# A nanobody at the surface of an anti-sigma factor antagonist

Target, a bacterial anti-sigma factor antagonist: MRIESENRSKAVLVHVIGRMDAVTAPEFDQVCTKLIADGAKNLVVDLGQMEYISSAGLRSILAAGKAVKSRGGDLLLCNMKGMVKEIFEISGFLSIFPLYPTADEALSHV

Starting nanobody, numbered sequentially along the chain: QVQLQESGGGLVQAGGSLRLSCAASGSELGQGLVGWYRQAPGKQREFVAISLGGFEWAAGSVKGRFTISRDNAKNTVYLQMNSLEPEDTAVYYCNVFKKGKGYWGQGTQVTVSA

Predicted complex (target, then binder):
Amino acid sequence: MRIESENRSKAVLVHVIGRMDAVTAPEFDQVCTKLIADGAKNLVVDLGQMEYISSAGLRSILAAGKAVKSRGGDLLLCNMKGMVKEIFEISGFLSIFPLYPTADEALSHV
Amino acid sequence: QVQLQESGGGLVQAGGSLRLSCAASGSELGQGLVGWYRQAPGKQREFVAISLGGFEWAAGSVKGRFTISRDNAKNTVYLQMNSLEPEDTAVYYCNVFKKGKGYWGQGTQVTVSA
Repeated sequence: MRIESENRSKAVLVHVIGRMDAVTAPEFDQVCTKLIADGAKNLVVDLGQMEYISSAGLRSILAAGKAVKSRGGDLLLCNMKGMVKEIFEISGFLSIFPLYPTADEALSHV
Repeated sequence: QVQLQESGGGLVQAGGSLRLSCAASGSELGQGLVGWYRQAPGKQREFVAISLGGFEWAAGSVKGRFTISRDNAKNTVYLQMNSLEPEDTAVYYCNVFKKGKGYWGQGTQVTVSA
């Protein structure tokens, strides 16, 4: 798994590439914790290159969402497709986090 | 094949309490993702409270008033609802997600009168 982040004016754009499972989810946790500690108020999480997510990965996204929400910000999802999108639909996540087709669209709603 | 049956809804006066139950059959809940969601007329479904392993999160609108719990021995998820307000009126749905599959109950109506 690879994580790339990019500062934008009202949010940090976080690209998650590959598989997010019990082995790799701690890296996502560490990145998000540091971004929030460094002042990120909103996170836009780009899942367009995510191949797989386990329950450990879902827990990490929930934790990041709760953390930004407690500071008055939001976690937004974008670029989700295929099996990953289906997992988020059937797990109820799309009732928790807004999903946008593109990163630019998600950023326009922060 | 998991089947979910919600119960415990009904009509209650503002300030009152209800406990919703969601009995699962066909598979054990275990440490899977469980949650309560609600949908009021004309609104989108919103999360109320979720639990995954030891992690719990309640929506800001119900924080401090609603508590999610589970009893794995009874294979049941609960939502304790205290200090109910008319704005809590909705159909409440149970959701269980485990091993890449998600299951929804049929919903139970909660109506809070002024």

All structures and binding outcomes here are computed predictions, with no measurements behind them.

## Binder positions 55, 57 and 97

Round 1 made L29I, W57Y and K99A. W57, in CDR2, lay against target L62, G65, K66, K69, I96 and F97, while L29 and K99 had no lasting contact. In this variant, the predicted interaction was weakened, and the starting design remained the incumbent. Y57 kept only target I96, and framework contacts shifted. The lost packing may have been the cost, though tyrosine was not tested alone.

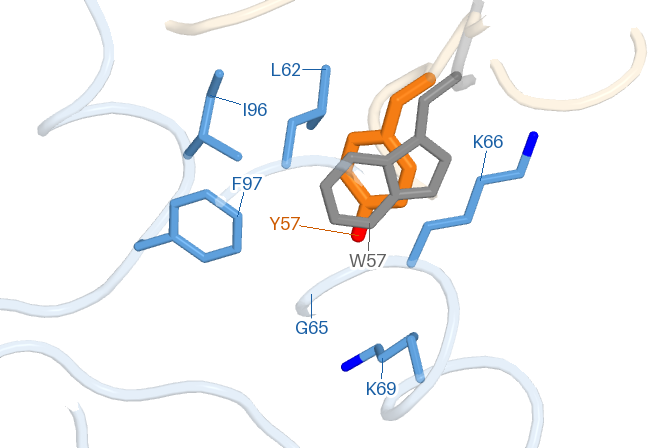
W57Y beside target L62, G65, K66, K69, I96 and F97, with the old side chain gray, the new one orange and target residues blue. Only one of the repeated predictions is pictured each time, with dashes for its possible hydrogen bonds; the discussion ignores those that don't recur across predictions.

Round 2 changed CDR3 with F97Y and G102S. Binder F97 rested on target L58, I87, I90 and S91, and G102 grazed target I90. The takeaway was that predicted binding deteriorated sharply. No reliable complex emerged, perhaps because the added hydroxyl suited that largely nonpolar patch poorly.

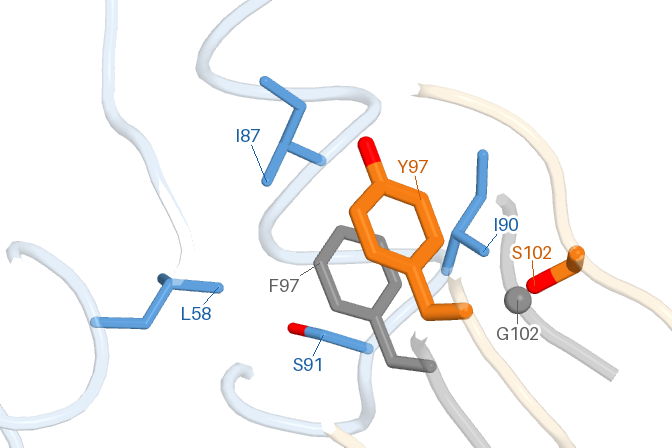
F97Y and G102S near target L58, I87, I90 and S91.

Round 3 paired F55V with F97N. F55, in CDR2, covered target R59, L62, A63 and K66, and binder F97 occupied the patch around target I90. The pair stabilized the modelled complex, and both changes entered the incumbent. V55 kept all its partners but K66, while N97 touched target I90 and hydrogen-bonded to its backbone. Binder L33, I50 and L52 gained target S91, F93 and L58 respectively, as framework Y37 and W104 lost contact. Removing two bulky rings may have let the nanobody settle differently.

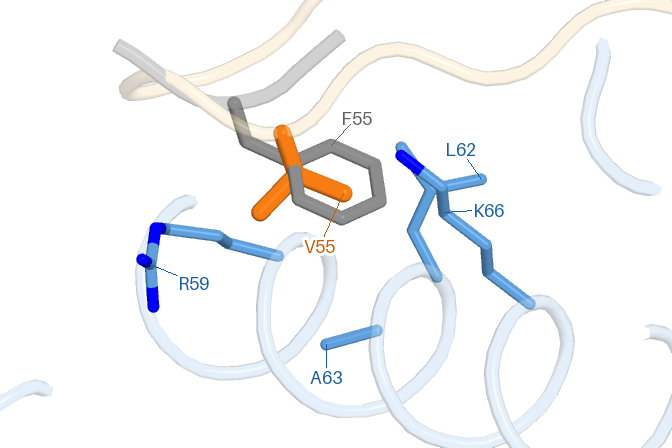
F55V beside target R59, L62, A63 and K66.

Round 4 combined E56W, N97S and G100T. The backbone of E56 was hydrogen-bonded to target K66, N97 held the backbone of target I90, and G100 brushed that same residue. The predicted interaction was greatly weakened. The binder found no convincing placement; serine may have been too short to replace asparagine, but either partner change could have contributed.

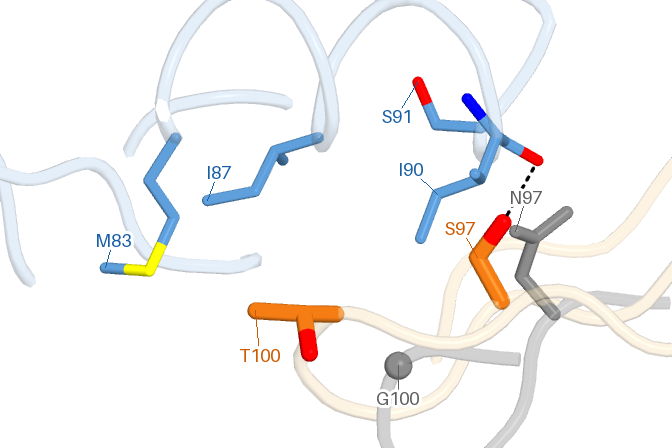
N97S and G100T near target M83, I87, I90 and S91.

## CDR2 along the target helix bearing R59

Round 5 introduced G32L, L52F and W57F. G32, in CDR1, had no persistent contact, L52 leaned on target L58 and R59, and W57 spanned the patch from target L62 to F97. Predicted binding deteriorated severely. With no trustworthy structure, crowding by the new ring at 52 was only one possible cause.

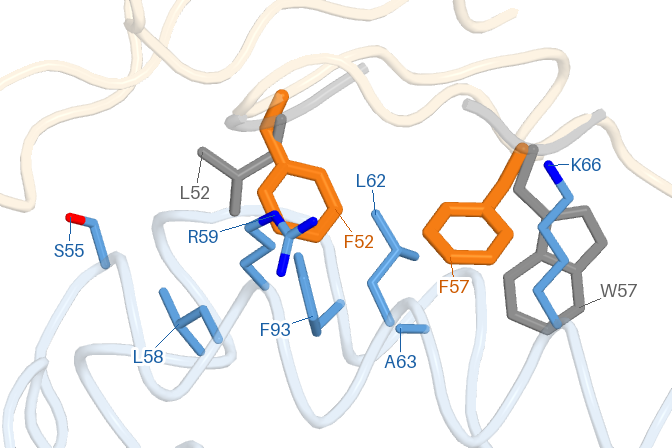
W57F and L52F laid onto the earlier design's pose, near target L58, R59, L62, K66 and F93.

Round 6 tried V55Y and N97T. V55 sat against target R59, L62 and A63, and N97 bonded to the backbone of target I90. These changes strongly destabilized the computed complex, leaving its arrangement uncertain. Restoring a ring at 55 while removing the amide at 97 may have undone the fit reached in round 3.

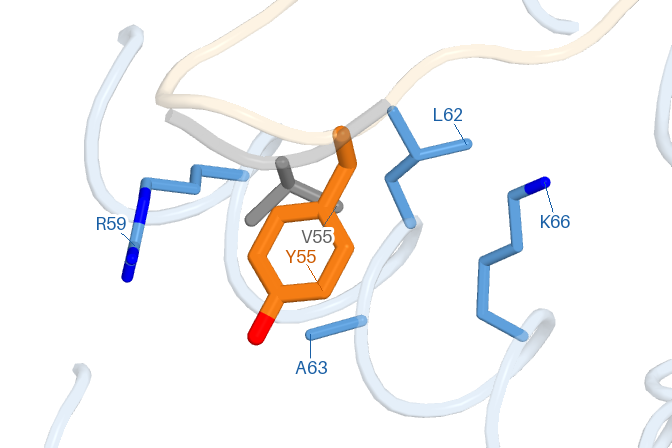
V55Y beside target R59, L62, A63 and K66.

Round 7 made L52F and G53R. L52 touched target L58 and R59, and the backbone of G53 was hydrogen-bonded to that arginine. In this variant, the predicted interaction was much weakened. No dependable binding mode appeared. The new arginine could have been repelled by target R59, and phenylalanine at 52 was again suspect.

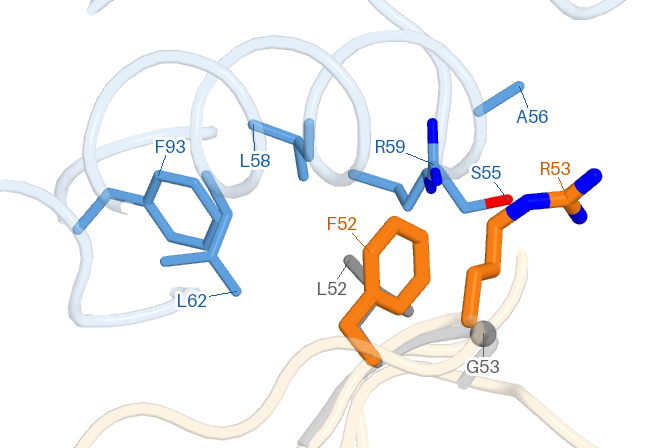
L52F and G53R near target S55, A56, L58, R59 and L62.

Round 8 brought together I50R, E56F and N95H. I50 nestled against target L62, F93 and I96, E56 bonded through its backbone to target K66, and N95 had no stable contact. The takeaway was a steep fall in predicted binding. The complex could not be modelled reliably, plausibly because arginine put a charge among hydrophobic side chains.

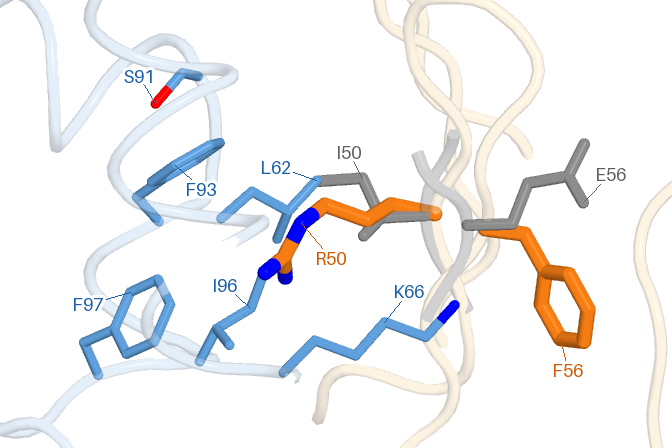
I50R and E56F laid onto the earlier design's pose, near target L62, K66, F93 and I96.

Round 9 shortened three side chains with L52V, V55A and N97G. L52 met target L58 and R59, V55 met target R59, L62 and A63, and N97 met target I90. The combination greatly destabilized the predicted complex. No clear placement remained, probably because too much contact surface was removed at once.

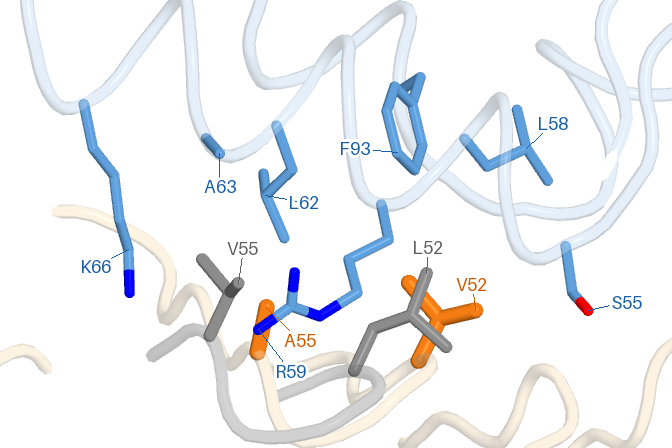
L52V and V55A near target L58, R59, L62 and A63.

## The patches around target I96 and I90

Round 10 made L29I and W57E. L29 stood clear of the interface, while W57 lay across target L62, G65, K66, K69, I96 and F97. The predicted interaction was severely weakened. I29 still made no lasting contact, E57 only skimmed target L62 and K66, and N97 lost its packing against target I90. Nearby lysines might seem to invite glutamate, but charge apparently could not replace a broad ring.

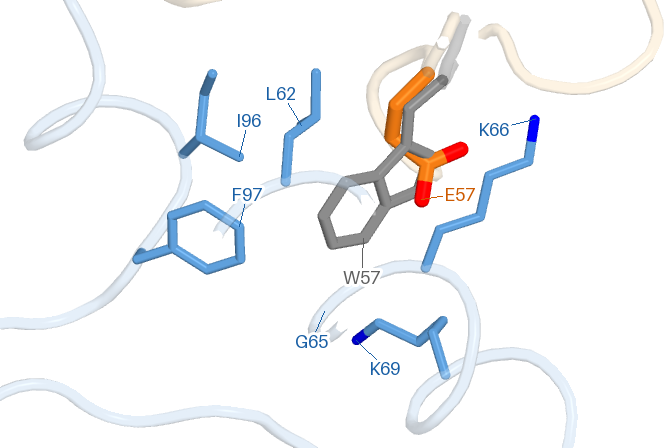
W57E beside target L62, G65, K66, K69, I96 and F97.

Round 11 paired L33D with N97H. L33, in CDR1, rested on target S91 and F93, and N97 bonded to the backbone of target I90. Predicted binding deteriorated greatly, and no credible complex formed. Aspartate beside a phenylalanine would probably lose water without finding a compensating charge, though histidine may also have fitted badly.

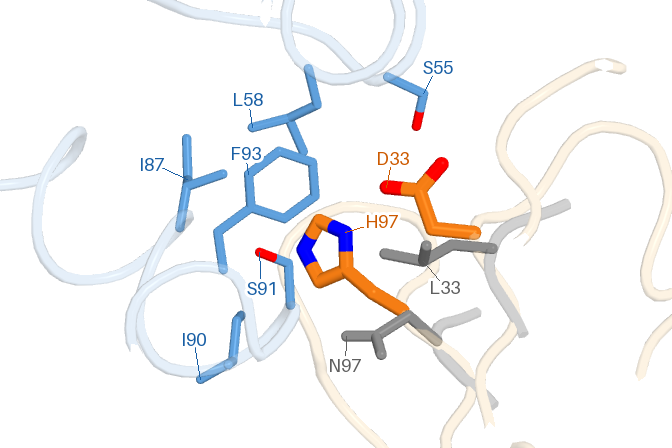
N97H and L33D near target L58, I87, I90, S91 and F93.

Round 12 tested G53V and N97S, replacing residues hydrogen-bonded to target R59 and I90 respectively. The pair strongly destabilized the modelled complex. Its geometry was left unresolved. Valine branches next to the backbone and may have strained CDR2, while serine may have fallen short of the target.

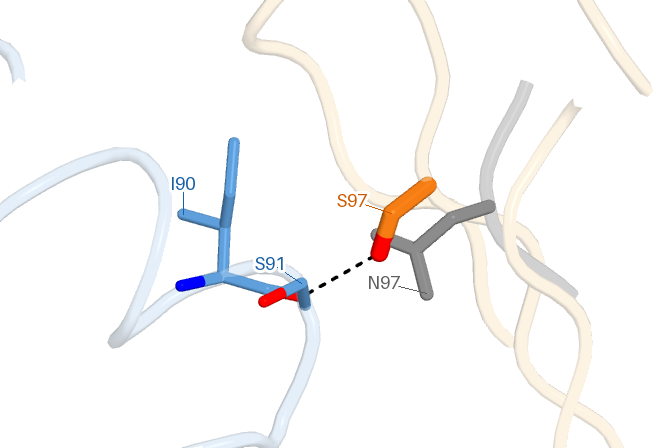
N97S beside target I90 and S91.

Round 13 combined W57Y and G102R. W57 covered target L62, G65, K66, K69, I96 and F97, whereas G102 hardly reached target I90. In this variant, the predicted interaction was strengthened, and both changes were carried forward. Y57 retained the whole patch except K69, and R102 lay against target I90, presumably using the nonpolar stem of its side chain. Tyrosine had kept far less contact in round 1, so its fit seemed to depend on the surrounding sequence.

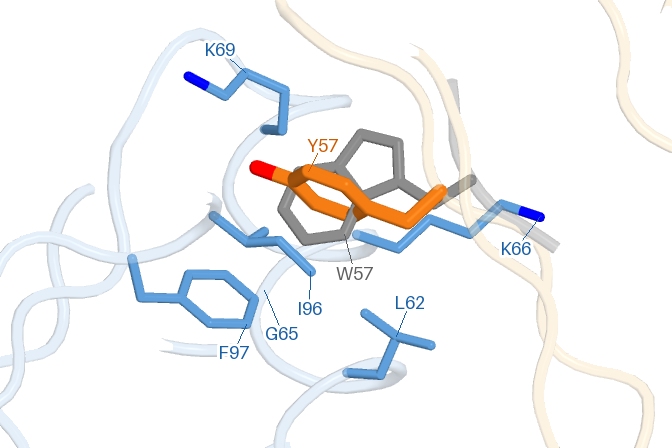
W57Y beside target L62, G65, K66, K69, I96 and F97.

Round 14 made L33I and Y57E. L33 touched target S91, and Y57 touched target L62, G65, K66, I96 and F97. The takeaway was a large drop in predicted binding. I33 preserved its contact and L52 gained target F93, but E57 kept only target K66. As in round 10, losing the ring was the likely cause.

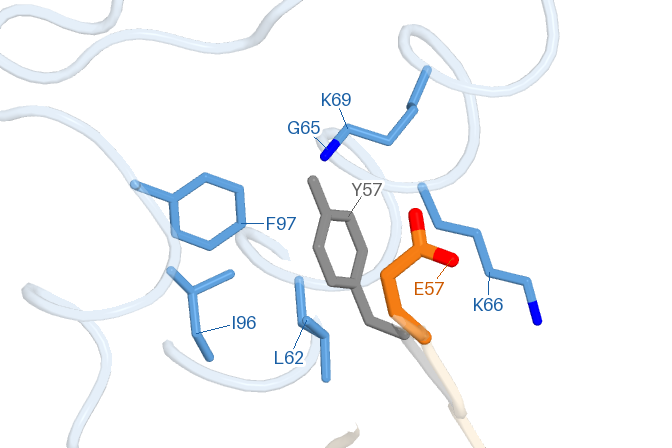
Y57E beside target L62, G65, K66, K69, I96 and F97.

## The CDR2 loop and its CDR3 partners

Round 15 introduced Q31N, G53L and N97L. Q31 had no regular contact, G53 now only grazed target R59, and N97 still bonded to the backbone of target I90. Together they stabilized the computed complex, and all three joined the incumbent. L53 settled against target S55 and R59, L97 traded the hydrogen bond for packing with target S91, and Y57 reached target K69. N31 stayed out of contact. Added nonpolar surface probably helped, although no single change could be credited.

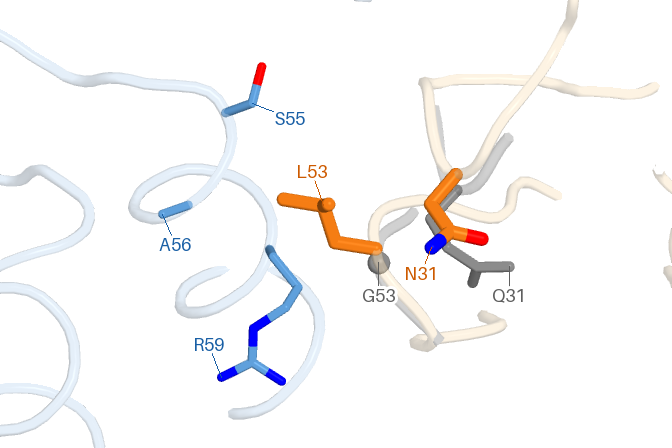
G53L and Q31N, shown with target S55, A56 and R59.

Round 16 paired Y57N with R102A. Y57 filled its broad patch and hydrogen-bonded to target K69, while R102 rested on target I90. The predicted interaction was greatly weakened. N57 retained only target K66, A102 scarcely met target I90, and framework K63 lost target K69. A new bond from binder Y37 to the backbone of target G92 apparently could not offset the lost packing.

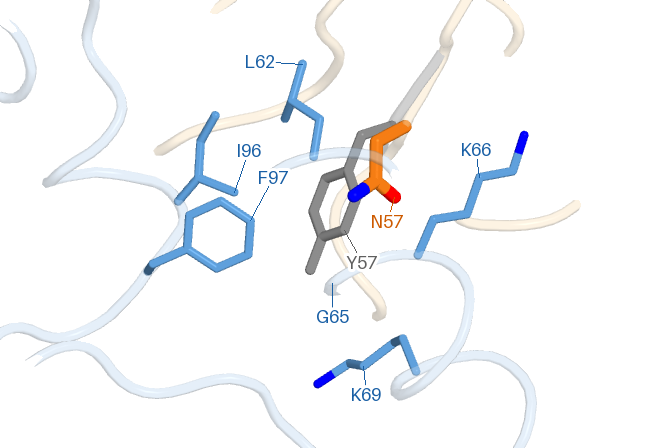
Y57N beside target L62, G65, K66, K69, I96 and F97.

Round 17 made L53F, E56P and G100Y. L53 touched target S55 and R59, the E56 backbone bonded to target K66, and G100 brushed target I90. Predicted binding deteriorated sharply. F53 kept the same partners, Y100 added little, and L97 gained target I90, but P56 lost the hydrogen bond. Proline restricts the backbone and may have distorted the loop.

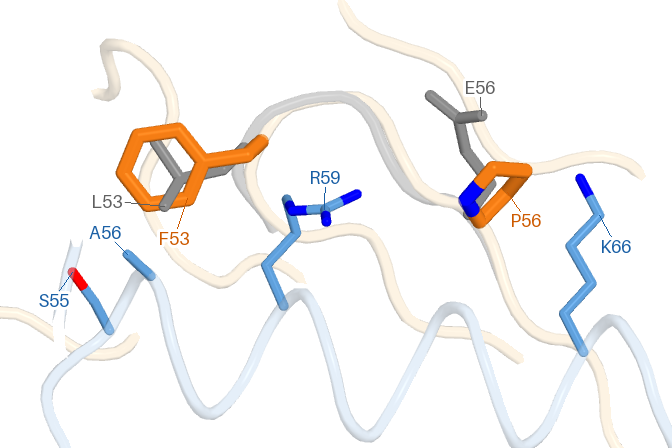
L53F and E56P near target S55, A56, R59 and K66.

Round 18 combined L52F, L53I and L97D. L52 lay against target S55, L58 and R59, L53 against target S55 and R59, and L97 against target S91. The changes severely destabilized the predicted complex. As with every variant carrying F52, no reliable structure resulted, although a charge at 97 or altered branching at 53 could also have been responsible.

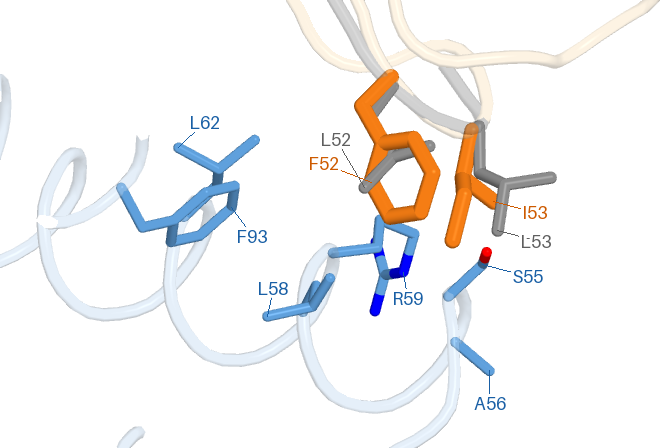
L52F and L53I laid onto the earlier design's pose, near target S55, L58, R59 and L62.

Round 19 tried L52D and A58W. L52 contacted target S55, L58 and R59, and the A58 backbone was hydrogen-bonded to target K69. In this variant, the predicted interaction was much weakened. The binder could not be placed with any certainty. Aspartate may have suited target L58 poorly despite the neighboring arginine, or tryptophan may have crowded the loop.

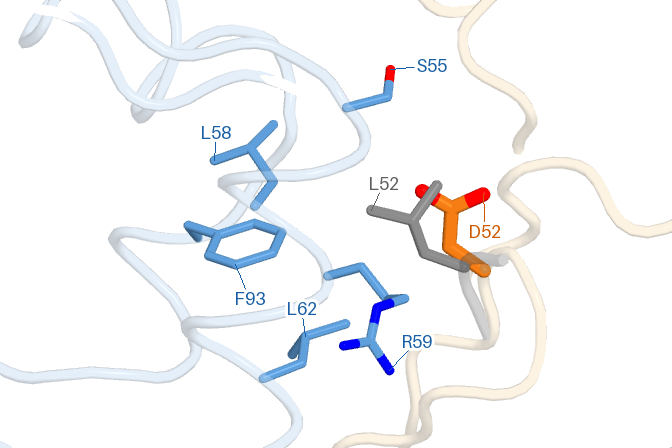
L52D laid onto the earlier design's pose, near target S55, L58, R59, L62 and F93.

## What the target asks of a binder

The best design was the incumbent from round 15: QVQLQESGGGLVQAGGSLRLSCAASGSELGNGLVGWYRQAPGKQREFVAISLLGVEYAAGSVKGRFTISRDNAKNTVYLQMNSLEPEDTAVYYCNVLKKGKRYWGQGTQVTVSA

It differed from the start by Q31N, G53L, F55V, W57Y, F97L and G102R. It was predicted to bind far better, and its interface was modelled with confidence.

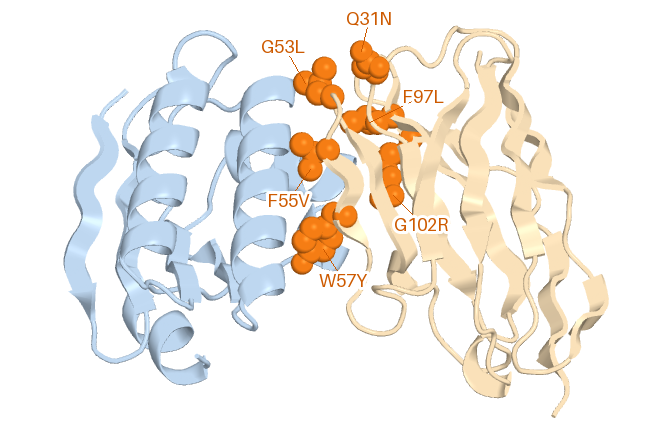
The whole final complex, with the target pale blue, the binder pale orange and side chains that differ from the start as orange spheres.

The predictions favored a CDR2 that covered the target helix from S55 to K69 with medium-sized aliphatic side chains: isoleucine at binder position 50, leucines at 52 and 53, and valine at 55. Position 57 called for an aromatic ring bridging target L62, I96 and F97, with tyrosine also able to bond to target K69. The backbones of binder E56 and A58 held target K66 and K69, and framework F47 covered target S95 and I96.

Around target I90 and S91, the predictions favored leucine at 33, leucine or asparagine at 97, and arginine at 102. They disfavored variants with glutamate or asparagine at 57, any tested replacement of L52, proline at 56, or charges at 33, 50 and 97. Because changes always came in groups, these preferences remained inferences, but they suggested that well-fitted packing mattered more than matching the target's positive charges.